# An antibody against FDXACB1, side chain by side chain

Let's begin with a phenylalanine. It sits in a loop of our target, human ferredoxin-fold anticodon-binding domain-containing protein 1 (FDXACB1), offering a ring to lean on and a backbone to hydrogen-bond with. Lysines come just before it, and acidic residues just after.

Here is the target: LYPPCYVHDVSFWIDQKKGFDELEFHTVARAVSQDTIISIQFLSRFQHPKTQQVSLCYRLTYQTCDKALTQQQVASMQSQFRKEIQQHLYVIPR

And here is our starting antibody Fv: VH: QVQLVQSGAEVKKPGATVKISCKVSGYTFDSYYMHWVQQAPGKGLEWMGRVDPESGETKYDPKFQGRVTITADTSTDTAYMELSSLRSEDTAVYYCARDYSPDFSFWHYFDYWGQGTLVTVSS VL: DIVMTQSPDSLAVSLGERATINCKSSQSVQFYADNKNYLAWYQQKPGQPPKLLIYYASTRESGVPDRFSGSGSGTDFTLTISSLQAEDVAVYYCQQYLGHPTFGQGTKLEQL

In silico complex, binder last:
Amino acid sequence: LYPPCYVHDVSFWIDQKKGFDELEFHTVARAVSQDTIISIQFLSRFQHPKTQQVSLCYRLTYQTCDKALTQQQVASMQSQFRKEIQQHLYVIPR
Amino acid sequence: QVQLVQSGAEVKKPGATVKISCKVSGYTFDSYYMHWVQQAPGKGLEWMGRVDPESGETKYDPKFQGRVTITADTSTDTAYMELSSLRSEDTAVYYCARDYSPDFSFWHYFDYWGQGTLVTVSS
Amino acid sequence: DIVMTQSPDSLAVSLGERATINCKSSQSVQFYADNKNYLAWYQQKPGQPPKLLIYYASTRESGVPDRFSGSGSGTDFTLTISSLQAEDVAVYYCQQYLGHPTFGQGTKLEQL
């Protein structure tokens, strides 16, 4: 029996002086989800035409090998992930 | 022209502290991170840490965490690296290096380097 | 940490001949948000600081002769000197900057 798979996107404004650490982004994702996030895919970069701020968007796929995740468990992980990237990567979630 | 000029060679005893300066000219000092890199005799290059001259925020390699302090003084356009509790294995040339940030990544390559400062630790 | 391994540790090349230096990373150094490889090459002569040659794996720094070229992607990279000059005798280092900077151990290039 194949466990359900949940897909959630995350987008955020980066701190353009500090920059964005993509390796740390993956590290935070693995830590917060206890490796339940099985893939992270870059989707898009957007530069705001007036402010010149840059946002990035990534797609997260949540799945386990043998136990079903609930939608509520995934939503909790996603919420925590959004908080952790703000703290550790100096981004502002959108 | 961009220049990074470091303070002169130093001889120290084990347990001492050294503070090396890196004075910059030819660019806006507080707009670029300043890094410090160690090169022991006959060895390769090892990153020690960096400072944001504007905010004073730092990051250090765990190998040096606790012994290194990197600072910047924007009134004199000078960065400093202080290494405490010196040991014989700290004998090395120390470089300051400017990272160049034309993109949105957190880490960068180093486009300009200081001339190096030899620190010799001997009893 | 991303470990950078160069090969060979040293090589000797006749003037006018091609020199090839390899660099391998323990994991991909590609930044997916801009699809670039975050790899730089430096030249260091005795008693001098490193000098930047190549960034983004293949882009030459201003003022670097066009006999220097970089190639590769992901984890495998190459610095090529198409026709060795006497002033190219040096130690060459690769460096990744996708994570906190780490350098290869260096490759000593000598004249035969």
């Amino acid at each position: 029996l194949y466990p359900p798979c949940y897909v959630h996107d995350v987008s955020f404004w980066i701190d353009q002086k500090k920059g964005f650490d993509e390796l740390e982004f993956h590290t935070v994702a693995r830590a917060v989800s206890q490796d339940t996030i099985i893939s992270i895919q870059f989707l898009s970069r957007f530069q705001h035409p007036k402010t010149q701020q840059v946002s990035l968007c990534y797609r997260l796929t949540y799945q386990t090998c043998d136990k079903a995740l609930t939608q509520q468990q995934v939503a909790s992980m996603q919420s925590q992930f959004r908080k952790e990237i703000q703290q550790h990567l100096y981004v502002i979630p959108r | 022209q961009v220049q990074l000029v470091q303070s002169g060679a130093e001889v120290k005893k084990p347990g001492a502290t050294v503070k090396i300066s890196c004075k910059v000219s030819g660019y806006t000092f507080d707009s670029y991170y300043m890094h410090w890199v160690q090169q022991a005799p006959g060895k390769g290059l090892e990153w020690m840490g960096r400072v944001d001259p504007e905010s004073g925020e730092t990051k250090y390699d765990p190998k040096f965490q606790g012994r290194v302090t990197i600072t910047a003084d924007t009134s004199t356009d000078t960065a400093y690296m202080e290494l405490s509790s010196l040991r014989s294995e700290d004998t090395a040339v120390y470089y300051c290096a400017r990272d160049y940030s034309p993109d949105f990544s957190f880490w960068h390559y180093f486009d300009y380097w200081g001339q190096g400062t030899l620190v010799t630790v001997s009893s | 940490d991303i470990v950078m391994t160069q090969s060979p540790d040293s090589l000797a090349v006749s003037l006018g001949e091609r020199a090839t230096i390899n660099c391998k990373s323990s994991q991909s150094v590609q930044f997916y948000a801009d699809n670039k490889n975050y790899l730089a090459w430096y030249q260091q002569k005795p008693g001098q600081p490193p000098k930047l040659l190549i960034y983004y794996a293949s882009t030459r720094e201003s003022g670097v002769p066009d006999r220097f070229s970089g190639s590769g992607s992901g984890t495998d990279f190459t610095l090529t000197i198409s026709s060795l000059q006497a002033e190219d005798v040096a130690v060459y280092y690769c460096q990744q900057y996708l994570g906190h900077p780490t350098f290869g151990q260096g490759t000593k290039l000598e004249q035969l």

All the structures and effects we discuss come from computation, and none from experiment. Numbering runs sequentially along each chain.

## The heavy-chain CDR3 and its light-chain neighbours

We start at heavy-chain Asp103, which has no steady target contact. Now, when it comes to Asp103→Glu, predicted binding gets much worse. The antibody can no longer be placed reliably. The contacts don't explain this, though the loop's shape may depend on aspartate in this background.

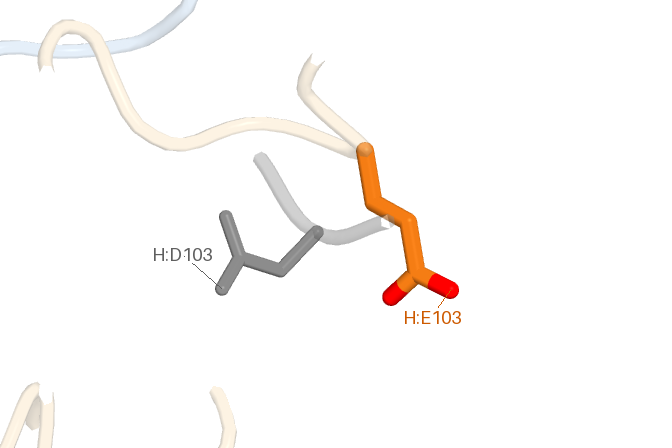
Heavy-chain Asp103→Glu, old side chain gray and new orange, with no target residue (blue in other close-ups) near enough to draw. In every panel, a dashed line is a polar contact in that particular model; the discussion ignores those that don't recur across predictions.

Next, the same aspartate becomes an aromatic. Under the heavy-chain Asp103→Tyr variant, interaction is predicted to be strongly disfavoured. Again no trustworthy arrangement emerges, perhaps because the loop cannot accommodate a ring here.

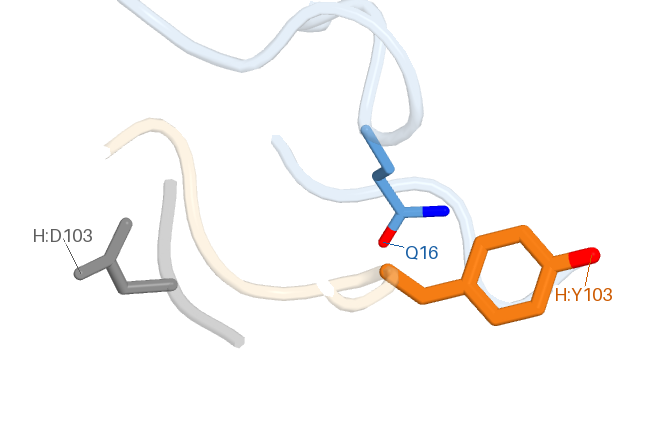
Heavy-chain Asp103→Tyr near target Gln16, with the old binder overlaid on the new pose.

In light-chain CDR1, Phe31 rests against target Phe20 and Glu22, while Tyr32 touches Glu22 and bonds to it through its own backbone. We consider Phe31→Lys + Tyr32→His, and modelled binding holds. Lysine hydrogen-bonds to the target's Phe20 backbone and histidine to Glu22, but heavy-chain Phe106 loses its backbone bond to Phe20. Gains and losses may cancel, and we keep the starting design.

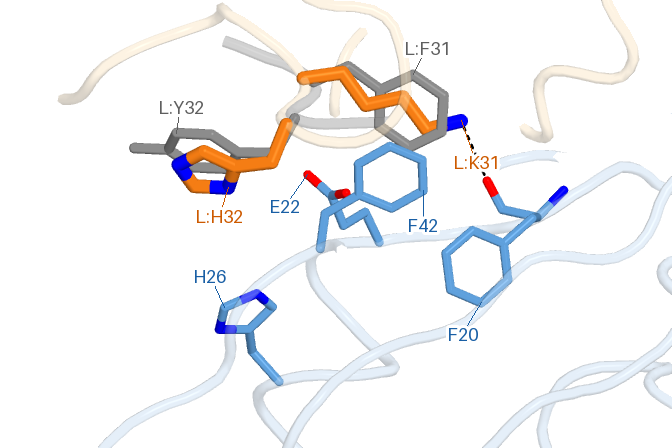
Light-chain Phe31→Lys + Tyr32→His beside target Phe20, Glu22, His26 and Phe42.

Back to heavy-chain Asp103, still without a partner. Against the target, the Asp103→Val form is expected to perform far worse than the best design so far. It finds no convincing placement, which again suggests an effect on the loop itself.

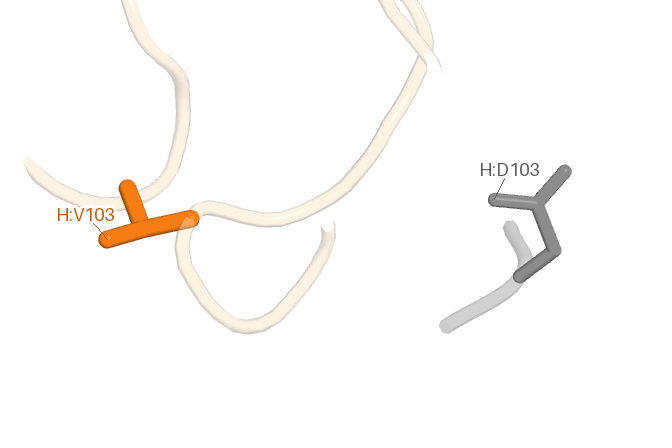
Heavy-chain Asp103→Val, with the old binder overlaid on the new pose and no target residue in range.

Heavy-chain His108 also lacks a steady contact, whereas light-chain Tyr32 lies against target Glu22. What His108→Arg + Tyr32→His does, basically, is boost predicted binding. Arginine reaches the backbone of target Lys17, and histidine adds a side-chain hydrogen bond to Glu22 while preserving tyrosine's contacts. Either new bond could help, and we carry both changes forward.

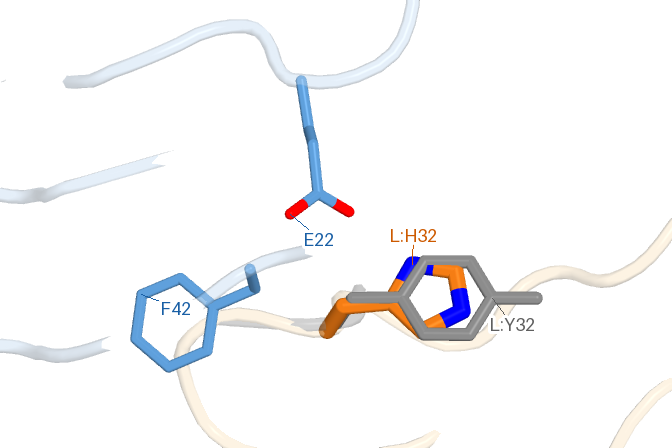
Light-chain Tyr32→His beside target Glu22 and Phe42.

Heavy-chain Phe104 nestles against target Ile14, Arg45 and Leu56, its backbone paired with that of Phe20. With Phe104→Asn, the antibody is predicted to rank below the best design so far. Asparagine keeps the pairing, touches Ile14 and Val54 and bonds to Arg45, but light-chain Ala33 loses its backbone bond to target Glu22. An amide probably suits this largely greasy patch poorly, so phenylalanine stays.

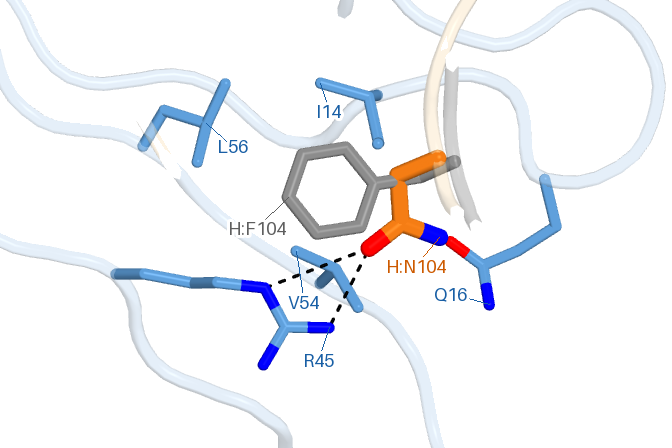
Heavy-chain Phe104→Asn among target Ile14, Arg45, Val54 and Leu56.

Further along, heavy-chain Trp107 hydrogen-bonds to target Asp21, and heavy-chain Arg108 to the Lys17 backbone. When it comes to Trp107→Phe + Arg108→His, computed binding gets far worse, with no dependable pose. Phenylalanine lacks tryptophan's ring NH, and the starting design managed with histidine, so we might suspect the tryptophan's loss, although this step doesn't isolate it. We keep neither change.

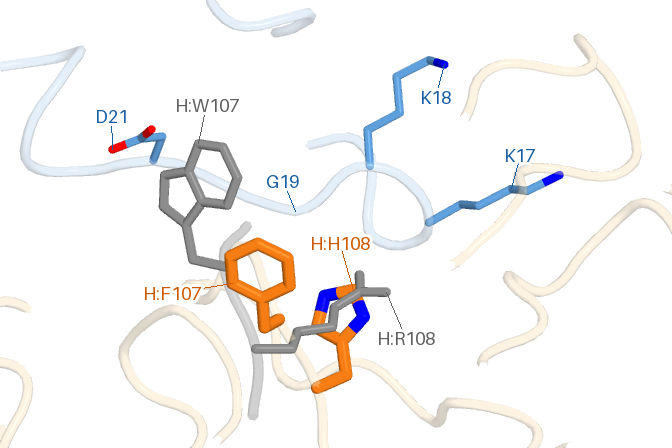
Heavy-chain Trp107→Phe + Arg108→His near target Lys17, Lys18, Gly19 and Asp21.

## Around the target's lysine loop

Heavy-chain Phe106 lies along target Lys18 through Asp21 and against Tyr90, while heavy-chain Ser31, in CDR1, has no steady partner. Under Ser31→Asp + Phe106→Tyr, interaction is predicted to be favoured. Tyrosine retains Gly19 through Asp21, including the Phe20 backbone bond, and heavy-chain Phe104 picks up target Val54. Aspartate only grazes Lys17, though its charge may suit the nearby lysines. We can't divide the credit, and both changes stay.

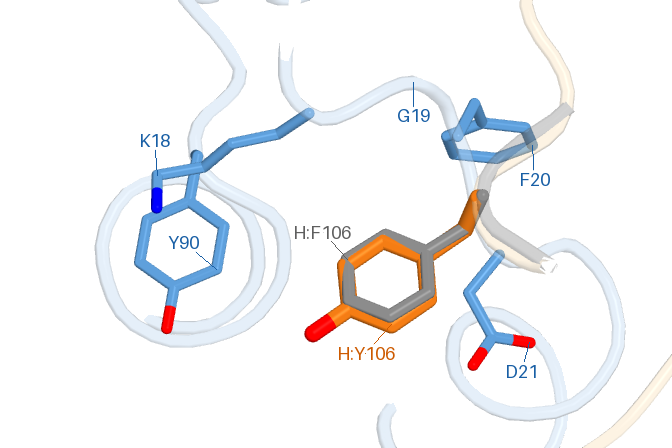
Heavy-chain Phe106→Tyr beside target Lys18 through Asp21 and Tyr90.

In heavy-chain CDR2, Asp52 forms a salt bridge with target Lys17. It changes along with that loop-hugging tyrosine, giving Asp52→His + Tyr106→Met, and modelled binding worsens sharply. There is no reliable complex to inspect. Removing an acid and a ring together may undermine the hold on this loop, and we leave the pair behind.

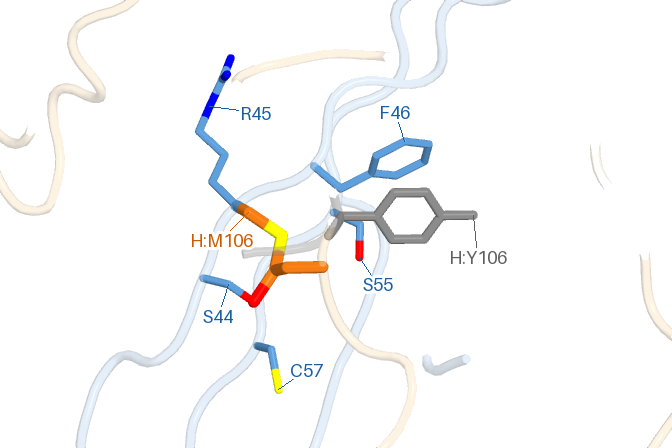
Heavy-chain Tyr106→Met near target Ser44, Arg45 and Phe46, with the old binder overlaid on the new pose.

Heavy-chain Ser55 makes no lasting contact. Light-chain Ala33 touches target Phe42 and Leu56, its backbone bonded to Glu22. The Ser55→Asp + Ala33→Pro form is computed to perform better than the best design so far. The new aspartate and heavy-chain Asp52 both bridge to target Lys18. Proline keeps alanine's packing, and its backbone bonds to Arg45 instead. Better charge matching or a stiffer light-chain loop could be responsible, and both changes go forward.

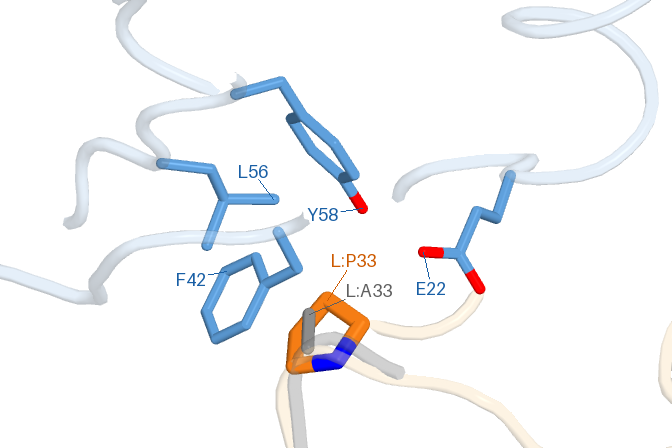
Light-chain Ala33→Pro among target Glu22, Phe42, Leu56 and Tyr58.

Heavy-chain Tyr106 now touches target Tyr90 as well as the loop, and light-chain His32 meets Phe42 as well as Glu22. What Tyr106→His + His32→Asn does is leave predicted binding about where it was. Both replacements preserve those contacts, which probably explains the tie, and histidine adds a bond to the target's Lys18 backbone. Neither is adopted.

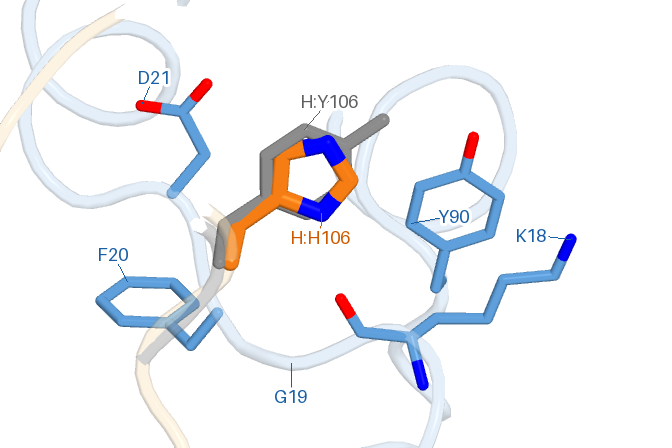
Heavy-chain Tyr106→His beside target Lys18 through Asp21 and Tyr90.

## The patch on the target's strands

We return to heavy-chain Phe104, on target Ile14, Arg45 and Leu56. With Phe104→Met, the antibody is expected to rank alongside the best design so far. Methionine keeps the Phe20 backbone bond but leans only on Arg45, so the ring seems dispensable. Our design stays unchanged.

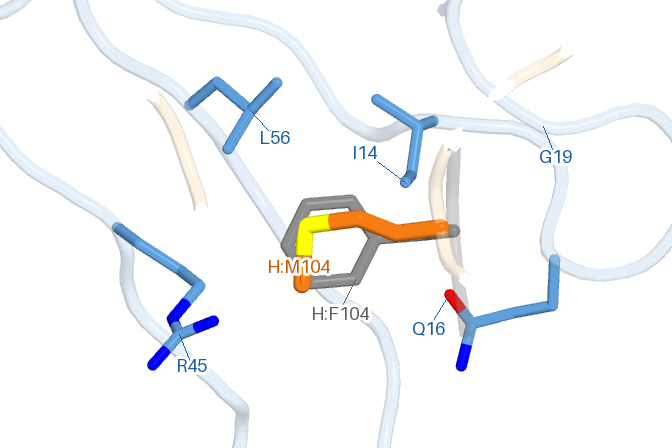
Heavy-chain Phe104→Met near target Ile14, Arg45 and Leu56.

Now take both heavy-chain rings, one on the strands and one on the loop. Under Phe104→Thr + Tyr106→Thr, modelled interaction is essentially unaffected. Thr104 touches target Ile14 and Leu56, while Thr106 hydrogen-bonds along the backbone from Lys18 to Asp21. Both still pair with Phe20's backbone, which may matter more than bulk. We don't take these forward.

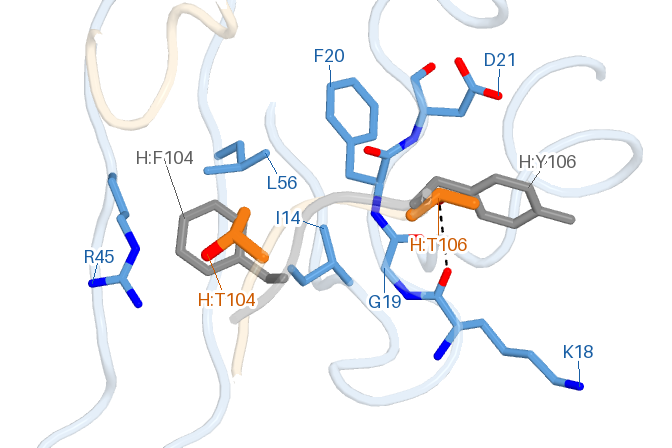
Heavy-chain Phe104→Thr + Tyr106→Thr with target Ile14, Lys18 through Asp21, Arg45 and Leu56.

This step pairs heavy-chain Phe104, on the same patch, with light-chain Gln30, which just brushes target Glu22. For Phe104→Ile + Gln30→Lys, the prediction is that binding improves. Isoleucine keeps the ring's contacts, lysine still only brushes Glu22, and heavy-chain Asp103 gains a salt bridge to target Arg45. Perhaps the smaller side chain lets the loop settle, or the lysine attracts Glu22 from a distance. We keep both.

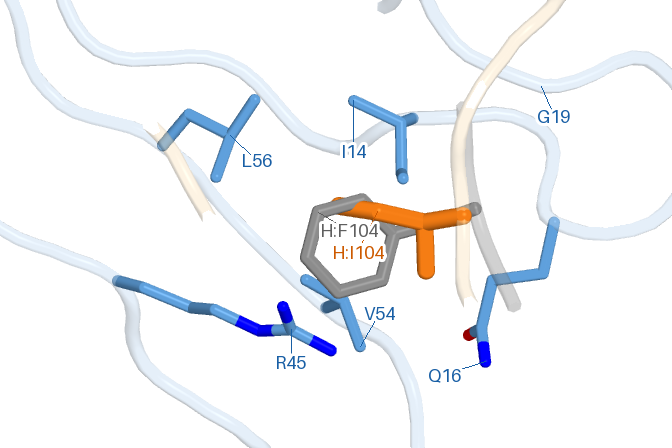
Heavy-chain Phe104→Ile among target Ile14, Arg45, Val54 and Leu56.

## Where the light chain meets Glu22 and Leu23

Heavy-chain Asp103 now holds target Arg45, and light-chain Leu98, in CDR3, rests on Leu23. The Asp103→Glu + Leu98→Met form is predicted to perform on a par with the best design so far. Glutamate maintains the bridge, and methionine spans target Glu22 and Leu23. Remember how costly glutamate looked earlier: having a partner may make it tolerable, or methionine may compensate. Neither is retained.

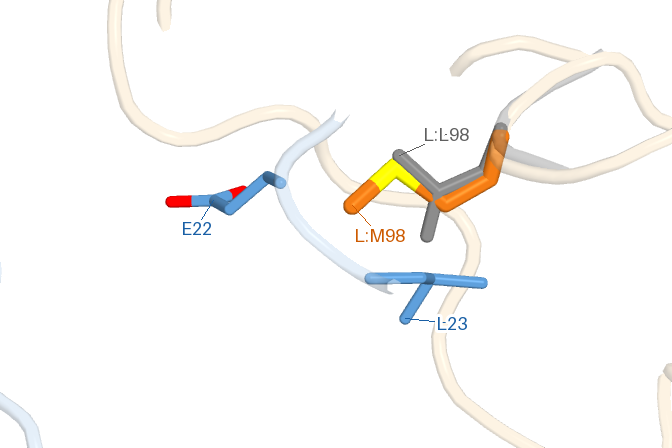
Light-chain Leu98→Met beside target Glu22 and Leu23.

Light-chain Phe31 covers target Phe20 and Glu22, while its neighbour His32 bonds to Glu22 and touches Phe42. What Phe31→Trp + His32→Met does, basically, is leave computed binding much as it was. Tryptophan lies against Phe20 and bonds to its backbone, possibly offsetting the side-chain bond to Glu22 that methionine gives up. The design stands.

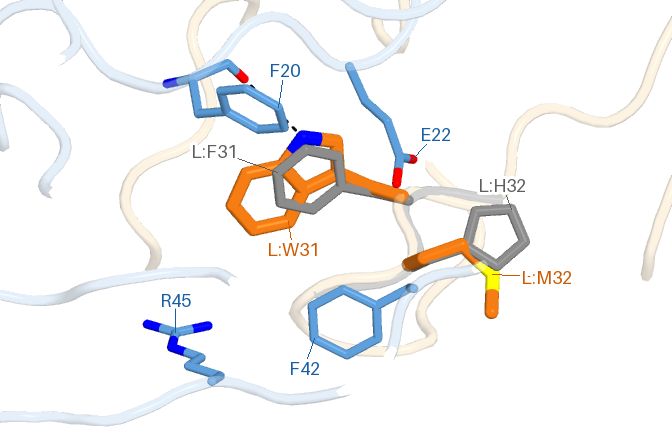
Light-chain Phe31→Trp + His32→Met near target Phe20, Glu22, Phe42 and Arg45.

Light-chain Lys30 skims target Glu22, next to the Phe31 ring lying on Phe20 and Glu22. With Lys30→Arg + Phe31→Val, the antibody is predicted to rank far below the best design so far. Both new residues hardly reach Glu22, and valine misses Phe20. Light-chain Asp34 gains a bridge to target Arg45, but heavy-chain Ile104 and light-chain Pro33 lose their hold on that arginine. Valine is plausibly too short, though we can't separate the changes, and both are dropped.

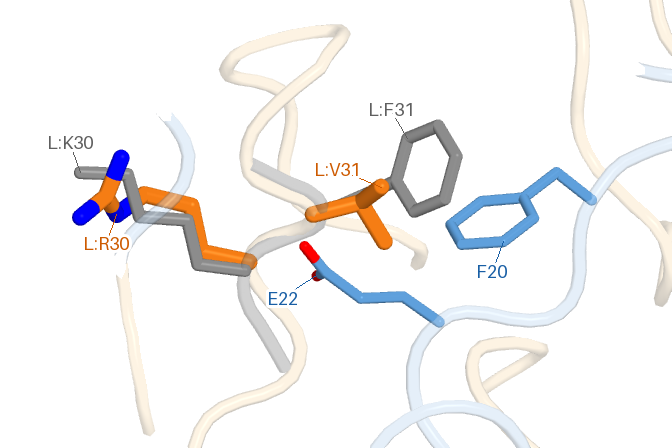
Light-chain Lys30→Arg + Phe31→Val beside target Phe20 and Glu22.

## The whole interface

Our best design combines heavy-chain Ser31→Asp + Ser55→Asp + Phe104→Ile + Phe106→Tyr + His108→Arg with light-chain Gln30→Lys + Tyr32→His + Ala33→Pro. Its predicted binding is far better than the start's, and its interface is modelled with confidence.

Here is its sequence: VH: QVQLVQSGAEVKKPGATVKISCKVSGYTFDDYYMHWVQQAPGKGLEWMGRVDPEDGETKYDPKFQGRVTITADTSTDTAYMELSSLRSEDTAVYYCARDYSPDISYWRYFDYWGQGTLVTVSS VL: DIVMTQSPDSLAVSLGERATINCKSSQSVKFHPDNKNYLAWYQQKPGQPPKLLIYYASTRESGVPDRFSGSGSGTDFTLTISSLQAEDVAVYYCQQYLGHPTFGQGTKLEQL

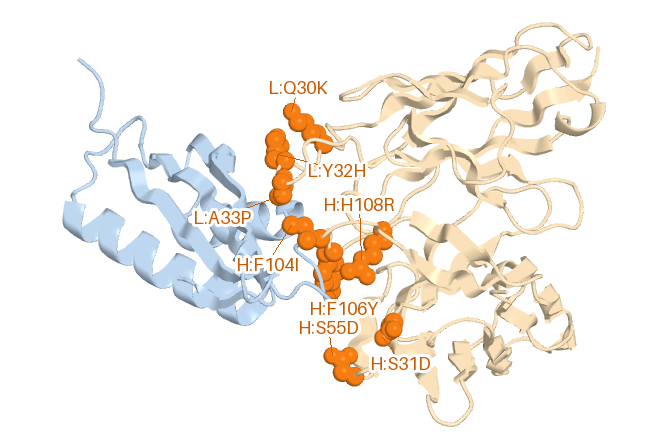
The final complex, target pale blue and antibody pale orange, with side chains that differ from the start as orange spheres.

So what does this target want? The predictions favour acids at heavy-chain 52, 54, 55 and 57, facing target Lys17 and Lys18. They favour backbone pairing with target Phe20 from heavy-chain 104 and 106, with some nonpolar surface at 104 and a ring or threonine at 106. Heavy-chain Asp103, Trp107 and Arg108 serve target Arg45, Asp21 and the Lys17 backbone respectively.

On the light chain, they favour an aromatic at 31 against target Phe20, a hydrogen-bond partner for Glu22 at 32, a compact residue such as proline at 33 against Phe42 and Leu56, and a nonpolar side chain at 98 on Leu23.

They argue against asparagine at heavy-chain 104 and against replacing heavy-chain Asp103, where even glutamate depends on context. On the evidence of paired changes, they also discourage giving up heavy-chain Asp52 or Trp107, or shrinking light-chain Phe31 to valine.